The target is the bacterial protein CheD, a probable chemoreceptor glutamine deamidase.

Target sequence: MTLEGNVIVGIAESAVVRVPLVLETKALGSCLGVAIYDCVAHSAGLLHAMLPERSAARSSARHKNSKFVDSGIRELVDGILKIGGKRLNLRAKIAGGANMFPSIQSSAPGIGARNYETALAVLDDLGIPLVASDVGGNYGRSVLFFTKTLQMLIKSINAADKTT

Starting minibinder: MKEVKRLLKKMERLASELKAAGPKAEDHYKRYKKLFKIFMKAAANPNITEKEIAFLAFLLRQAEIEIDYYIDLALN

Predicted complex (target, then binder):
């Protein structure tokens, strides 16, 4: 609910807007926050995805596209195009993808790293340039995306706010 | 408070699947149990702030996501 002016994107959700608004998502740990926007029209969307790929998930047919990075990004792009966005104008900014429990040993990339890797692959497939990213680490993030300026404000507990 | 109860009930329902999922899921489950004990102590503290309890709930959610992911990998 946006009673205070922001469009709130919850876990495993996405939103697309045509008018000047602020898109916000909180509590990004290993989850990935993906903003995609038309750099001319300023139509934009924000995704809060939990897992890399839809095909690997148990009972995947019962889950929203926006739960997964791969299907979530494709759905976000489709939503922006449907409201008049142009493919050649689309750009992306990404935050999140942390490894919240680094003391648990693993030789393979964790979920956060895999989320980011999947996002890069999908964006490359779609021809959408990644303009900025703030990923990894072992701390939580919140994101505000300002459609008026196309800036992403990233808030975290352990660092000063970052704007890209 | 509801979010933590939901998470605990989910973990109890998945107990049988943890045996099949292997050591990564088990390690995250050990983390979850430790965090849950810390959360319950904090929730009983009359001086706990909403921000502090929300952060512990966030960590419990992160551990749940890891557990669920590794169970899904093992069972697919």
């Amino acid at each position: 609910m946006t009673l205070e002016g922001n469009v709130i994107v919850g876990i495993a959700e996405s939103a697309v807007v045509r008018v000047p608004l602020v898109l916000e998502t909180k509590a990004l740990g290993s989850c990935l926050g993906v903003a995609i926007y038309d750099c001319v029209a300023h139509s934009a969307g924000l995704l809060h995805a939990m897992l890399p790929e839809r095909s690997a998930a148990r009972s995947s047919a019962r889950h929203k596209n926006s739960k997964f990075v791969d299907s979530g990004i494709r759905e976000l792009v489709d939503g922006i195009l449907k409201i008049g966005g142009k493919r050649l104008n689309l750009r992306a900014k990404i935050a999140g993808g942390a490894n919240m429990f680094p003391s648990i040993q693993s030789s393979a990339p964790g979920i956060g790293a895999r989320n980011y890797e999947t996002a890069l692959a999908v964006l490359d497939d779609l021809g959408i340039p990644l303009v900025a990213s703030d990923v990894g680490g072992n701390y939580g993030r919140s994101v505000l995306f300002f459609t008026k300026t196309l800036q992403m404000l990233i808030k975290s507990i352990n660092a000063a706010d970052k704007t890209t | 408070m509801k979010e933590v109860k939901r998470l605990l009930k989910k973990m109890e329902r998945l107990a049988s699947e943890l045996k099949a999922a292997g050591p990564k899921a088990e390690d995250h489950y050990k983390r979850y149990k430790k965090l849950f004990k810390i959360f319950m102590k904090a929730a009983a503290n009359p001086n706990i702030t909403e921000k502090e309890i929300a952060f512990l709930a966030f960590l419990l959610r992160q551990a749940e996501i890891e557990i669920d992911y590794y169970i899904d990998l093992a069972l697919n």

Every structure and binding outcome here is a computational prediction, and none comes from an assay.

## Step 1: positions 17, 35, 58 and 68

E17→F, L35→E, F58→L and D68→N give a far poorer predicted binder, with no reliable placement on the target. In the starting design, E17 forms a salt bridge with target R58, L35 rests against target F101, and F58 covers target A27, L28, G29, M100 and G140. D68 has no steady contact. Removing the salt bridge, putting a charge beside an aromatic ring or shrinking F58 could each be costly. The starting design remains the incumbent.

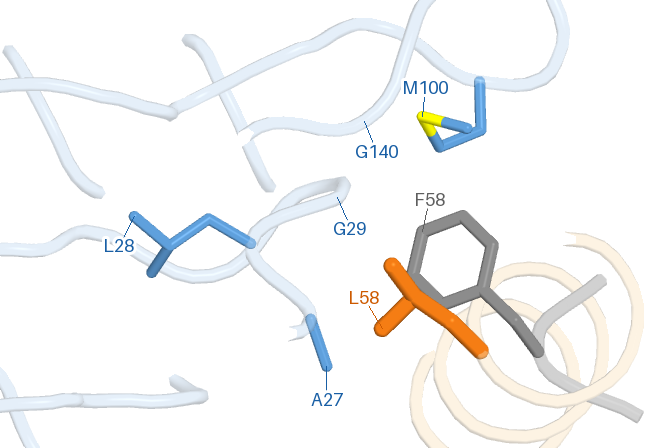
F58→L near target A27, L28, G29, M100 and G140, with the old side chain gray, the new one orange and target residues blue, as in all close-ups. The close-ups each come from a single predicted structure, whose polar contacts are dashed; the text counts only contacts that most of the models share.

## Step 2: positions 14 and 27

With L14→F and D27→H, the design is a better predicted binder and becomes the incumbent. Neither new side chain holds a steady target contact, although D27 previously touched target I104. Instead, binder Y32 and L35 now meet I104, and binder R31 hydrogen-bonds to its backbone. Binder H28 leaves I104, R31 leaves target F101, and the E17 salt bridge disappears. The benefit may be indirect, coming from how helix 2 sits against this loop.

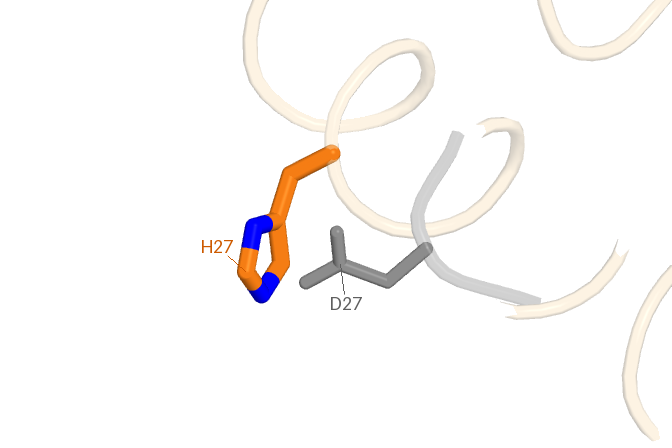
D27→H, with the old binder laid onto the new pose and no target residue close enough to draw.

## Step 3: positions 15 and 55

A15→L and F55→M make a better predicted binder, and both are carried forward. Position 15 has no steady target contact before or after. Methionine keeps the phenylalanine's contact with target I157, so a flexible nonpolar chain appears to serve there. Binder N76 also gains a hydrogen bond to the backbone of target A57, but these small differences do not clearly explain the gain.

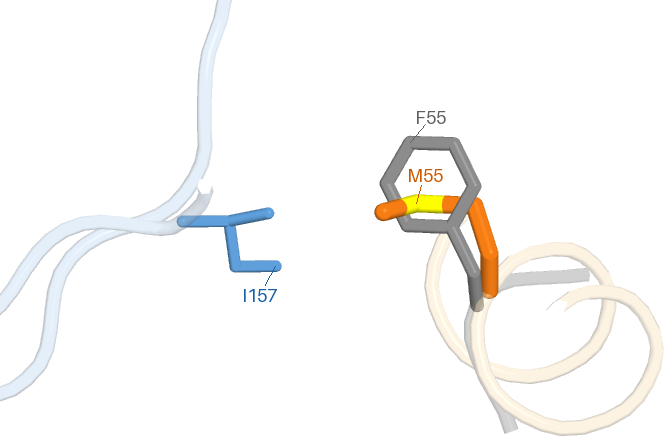
F55→M beside target I157.

## Step 4: positions 18, 59, 69 and 75

Combining L18→M, L59→Q, Y69→V and L75→G produces a better predicted binder, which takes over as incumbent. Position 18 makes no steady contact, and Q59 touches target F101 as leucine did. V69 gives up the tyrosine's contact with target P52 and hydrogen bond to R114, but keeps L51 and I111 and adds M50, which binder I65 releases. G75 drops the leucine's contact with target R58.

Nearby, binder Q62 trades a hydrogen bond to the backbone of target S30 for one to that of A27, and binder E66 reaches S30. Binder D72 loses its hydrogen bond to target S55 and pairs backbone to backbone with R58. Smaller side chains may let helix 3 settle differently, though no single mutation can take the credit.

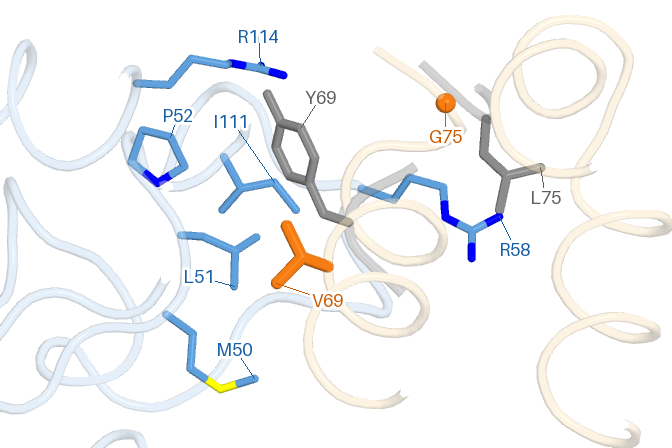
Y69→V and L75→G with target M50, L51, P52, R58, I111 and R114.

## Step 5: positions 55 and 62

M55→A with Q62→M is a much poorer predicted binder than the incumbent. Alanine only grazes target I157. M62 lies against target A27, L28, G29, M100 and G140, but its side chain cannot replace glutamine's hydrogen bonds to the A27 and G29 backbone. The pose shifts, binder F58 moves onto I157, and binder R31 and Y32 leave target I104. Exposed backbone at this site plausibly needs a polar partner.

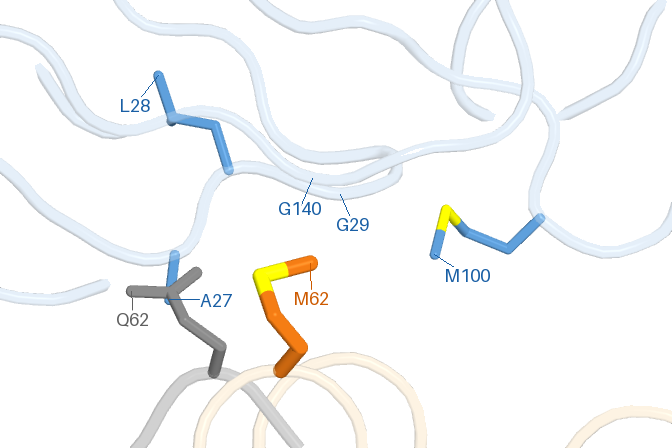
Q62→M near target A27, L28, G29, M100 and G140, with the old binder laid onto the new pose.

## Step 6: positions 10, 27, 62 and 74

A far poorer predicted binder results from K10→R, H27→D, Q62→E and A74→L. Positions 10, 27 and 74 have little or no target contact either way. Glutamate lacks glutamine's amide hydrogen donor, and E62 bonds to target S30 and its backbone instead of A27 and G29. The pose moves, with binder K34 leaving target I104 and binder E66 leaving target S30 and I111. Polarity alone may not be enough at 62.

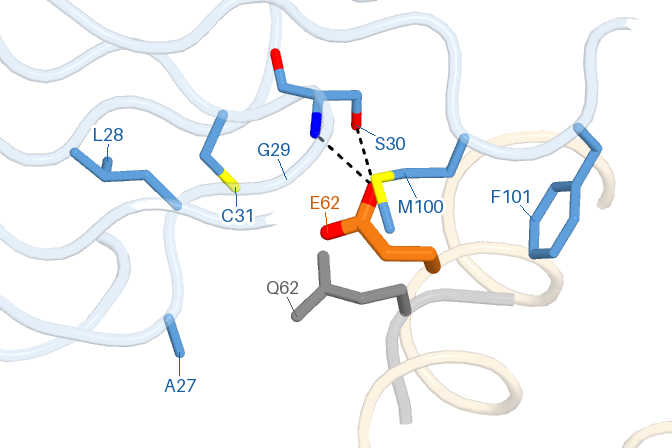
Q62→E among target A27, L28, G29, S30, C31, M100 and F101.

## Step 7: positions 31, 32, 59 and 72

R31→L, Y32→H, Q59→N and D72→N leave the design a much poorer predicted binder. L31 and H32 still touch target I104, and N59 still touches target F101, but the arginine's hydrogen bond to the I104 backbone is gone. Neutral N72 keeps the backbone pairing with target R58 while exchanging a salt bridge with K67 for a hydrogen bond to H63. Binder K34 and E66 lose the same contacts as in step 6. The missing polar anchors may matter most.

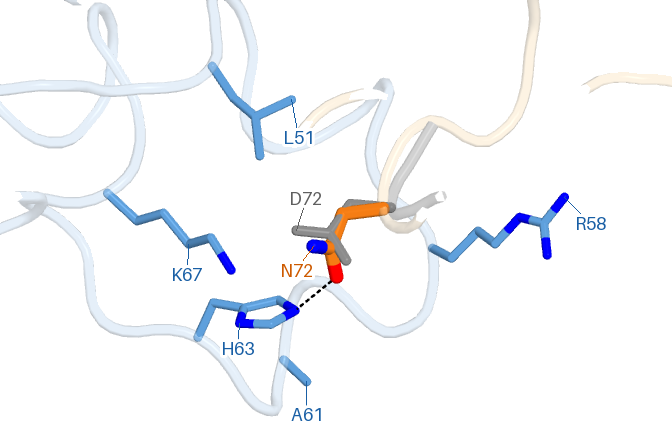
D72→N with target L51, R58, A61, H63 and K67.

## Step 8: positions 63 and 69

The pair A63→S and V69→I is a far poorer predicted binder. S63 still meets target F101, and I69 still meets target M50, L51 and I111. The losses appear on helix 2, where R31 and Y32 let go of target I104 and R31 turns to F101. A hydroxyl against the ring or extra bulk at 69 could be responsible, but the local contacts do not settle it.

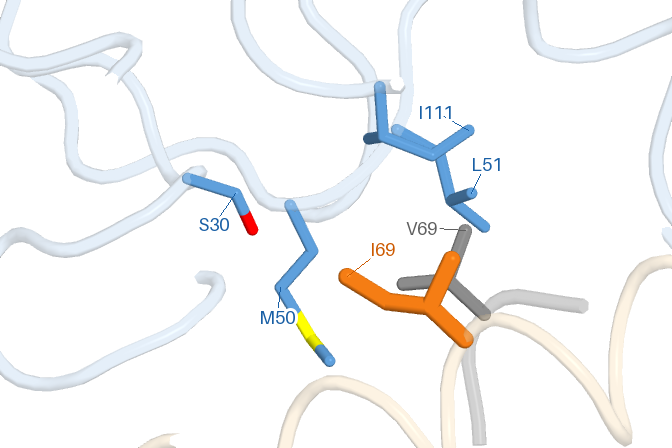
V69→I near target S30, M50, L51 and I111.

## Step 9: positions 34 and 74

After K34→I and A74→W, the design is a much poorer predicted binder. Lysine lies against target I104, whereas the shorter, branched isoleucine only brushes it. Tryptophan, like alanine, hardly reaches target R58. Reach may count at 34, but so small a contact change does not account for the size of the drop.

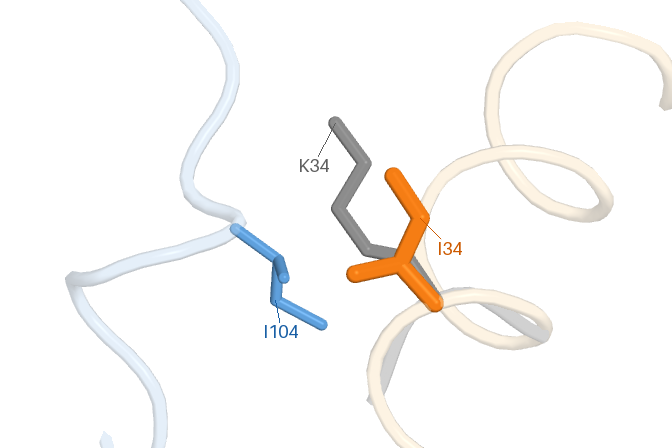
K34→I beside target I104.

## Step 10: positions 69 and 70

V69→Y and Y70→K yield a far poorer predicted binder whose position on the target is uncertain. In the incumbent, V69 sits against target M50, L51 and I111, and Y70 also covers I111. Earlier designs accommodate tyrosine at 69, which casts some suspicion on K70: it replaces an aromatic surface with a positive charge near target R114.

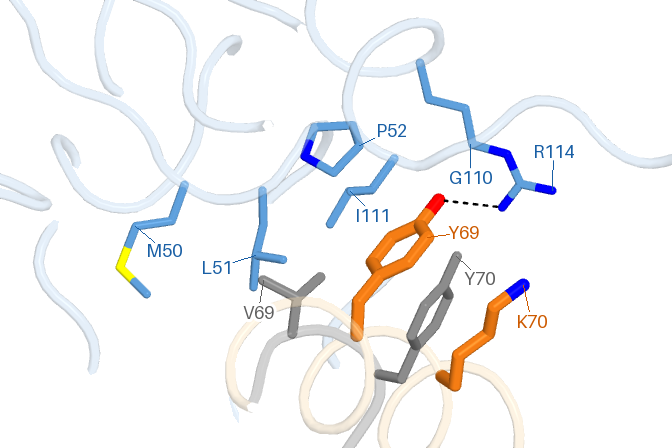
V69→Y and Y70→K with target M50, L51, P52, G110, I111 and R114.

## Step 11: positions 63 and 66

The variant with A63→L and E66→M is a much poorer predicted binder. Both new side chains touch target F101, and M66 keeps I111 but loses S30. The binder shifts, bringing its L15 onto target F101 and I104 and its E12 to target S103, while its R31 and Y32 leave I104. Leucine may crowd a space that suits alanine.

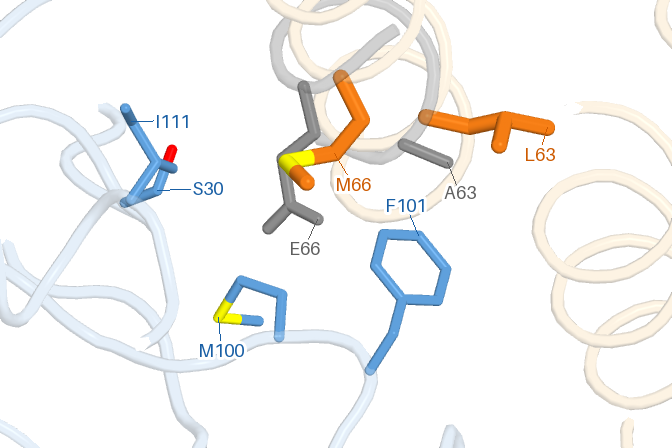
E66→M and A63→L near target S30, M100, F101 and I111.

## Step 12: positions 27, 35, 39 and 58

H27→G, L35→N, F39→L and F58→S amount to a far poorer predicted binder, with no dependable docking arrangement. H27 only skims target S106, but L35 and F39 surround target F101, L35 also meets I104, and F58 covers target A27, M100 and G140. The replacements probably strip away too much nonpolar surface, and glycine may also loosen helix 2.

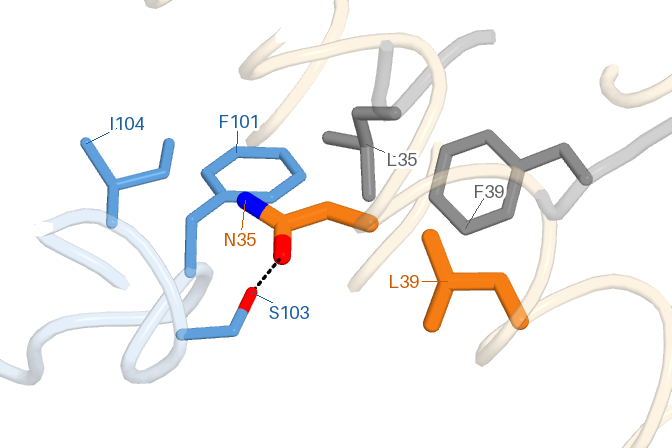
L35→N and F39→L with target F101, S103 and I104.

## Step 13: positions 58 and 66

With F58→M and E66→A comes a much poorer predicted binder that the model cannot place with confidence. Methionine stays nonpolar but lacks the flat ring that lies over target A27, M100 and G140. Alanine is probably too short to span target S30, F101 and I111 as glutamate does. Either loss could explain the result.

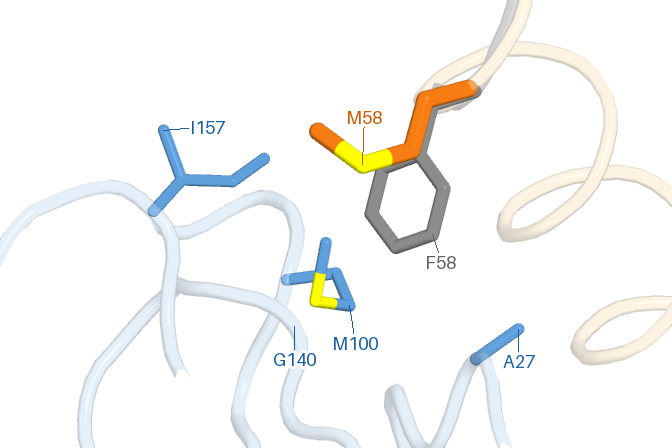
F58→M near target A27, M100, G140 and I157, with the variant laid onto the earlier design's pose.

## Step 14: positions 17, 59, 62 and 65

Together, E17→K, Q59→L, Q62→N and I65→M make a far poorer predicted binder, and its pose is unresolved. E17 has no steady contact in the incumbent, and leucine at 59 meets target F101 in earlier designs. That points tentatively to N62, whose shorter amide may not reach the backbone of target A27 and G29, or to M65, which changes the shape facing target I11.

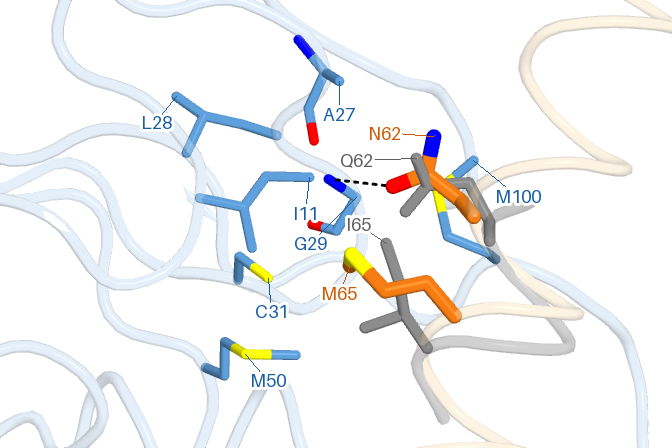
Q62→N and I65→M among target I11, A27, L28, G29, C31, M50 and M100.

## Step 15: positions 65 and 71

I65→W plus I71→E is a much poorer predicted binder, without a trustworthy pose. Tryptophan may be too large for the space where I65 meets target I11. Binder I71 hydrogen-bonds to target R58 through its backbone, which glutamate could also do, so any harm at 71 may be indirect.

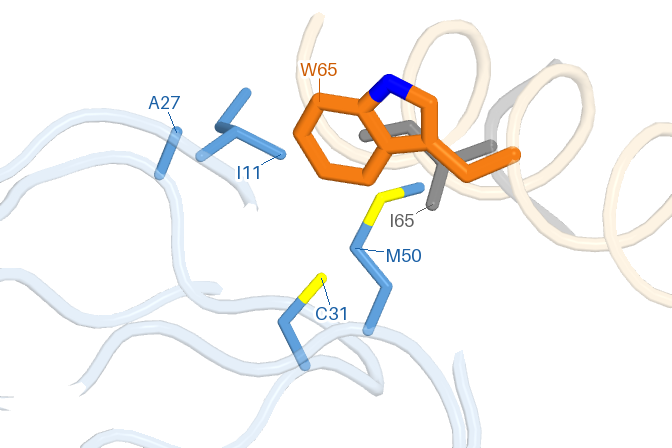
I65→W with target I11, A27, C31 and M50.

## Step 16: positions 21 and 69

A21→V and V69→T give a far poorer predicted binder. Position 21 loses only a faint contact with target R58. Threonine keeps target L51 and I111 but loses M50. It is about the size of valine, so its hydroxyl may be unwelcome in this nonpolar patch, although V21 could instead be disturbing the binder's own fold.

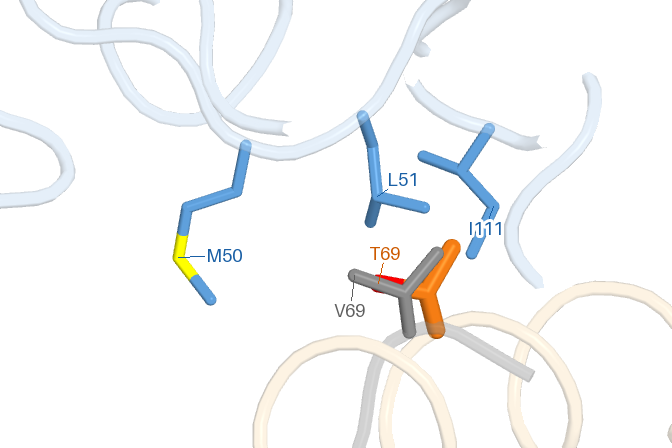
V69→T near target M50, L51 and I111.

## Step 17: positions 21 and 66

Pairing A21→V with E66→M makes the design a much poorer predicted binder. V21 has no steady target contact, and M66 retains target I111 while losing S30 and F101. Binder D72 also loses its backbone pairing with target R58 and its salt bridge with K67. M66 misses S30 in step 11 too, suggesting that glutamate suits this partly polar site, but neither mutation is tested alone.

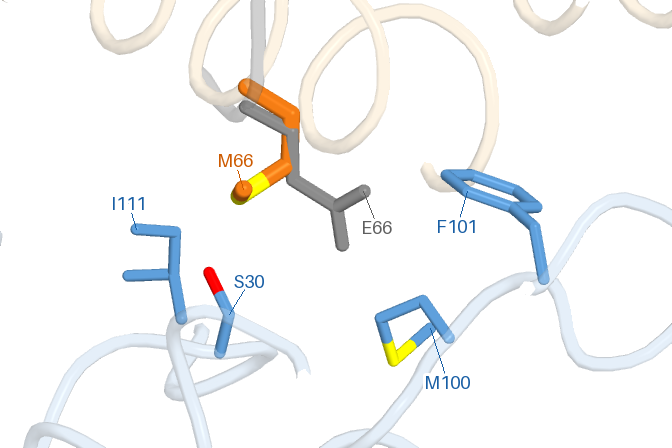
E66→M with target S30, M100, F101 and I111.

## Step 18: positions 59 and 71

A much poorer predicted binder emerges from Q59→E and I71→L, with no clear binding position. Both leucine and glutamine at 59 can sit against target F101, but a charged carboxylate may be costly to bury there. The backbone contact between binder I71 and target R58 offers no obvious reason to disfavor leucine.

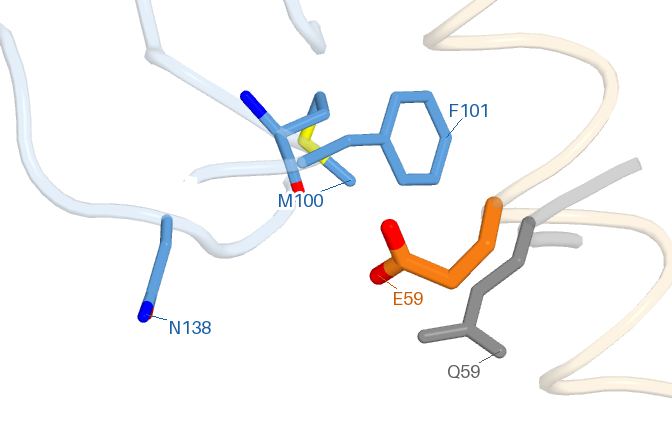
Q59→E near target M100, F101 and N138, with the variant laid onto the earlier design's pose.

## Step 19: positions 21 and 70

A21→G with Y70→I is a far poorer predicted binder, and its placement is in doubt. A21 has only marginal contact with target R58, but glycine may destabilize helix 1. Isoleucine at 70 is nonpolar yet may not cover target I111 as the longer tyrosine does.

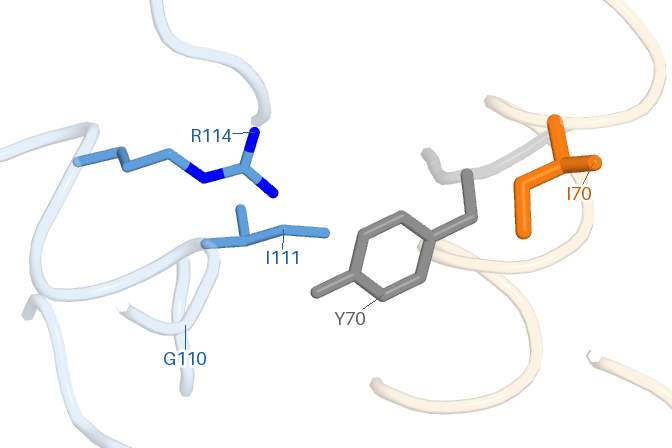
Y70→I with target G110, I111 and R114.

## The resulting design and what CheD wants

The best design is the incumbent from step 4, carrying L14→F, A15→L, L18→M, D27→H, F55→M, L59→Q, Y69→V and L75→G. It is a far better predicted binder than the start, with a confidently modelled interface.

Final sequence: MKEVKRLLKKMERFLSEMKAAGPKAEHHYKRYKKLFKIFMKAAANPNITEKEIAMLAFQLRQAEIEIDVYIDLAGN

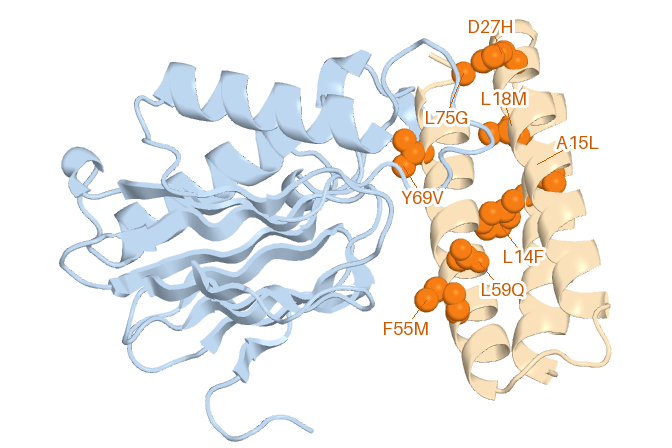
The whole final complex, with the target pale blue, the binder pale orange and side chains that differ from the start as orange spheres.

Because the mutations come in groups, preferences at single positions are inferences. The predictions favor enclosing target F101 and I104 between helices 2 and 3. That calls for nonpolar L35 and F39, aromatic Y32, long K34, an uncharged residue at 59 and a small alanine at 63, with binder R31 hydrogen-bonding to the I104 backbone.

Along helix 3, they favor a sizeable nonpolar side chain at 55 for target I157, phenylalanine at 58 over target A27, M100 and G140, and glutamine at 62 for the A27 and G29 backbone. Binder I65 meets target I11, E66 spans target S30, F101 and I111, compact V69 fits against target M50, L51 and I111, and Y70 adds aromatic cover for I111. Near the binder's C terminus, I71 and D72 offer backbone hydrogen bonds to target R58, the charge of D72 pairs with target K67, and L73 rests on target L51 and A56.

The predictions weigh against shrinking F58 or Y70, changing the length or chemistry of Q62, putting charge at 35 or 59, adding bulk at 63 or 65, and replacing the polar anchors R31, E66 and D72 with nonpolar or uncharged side chains.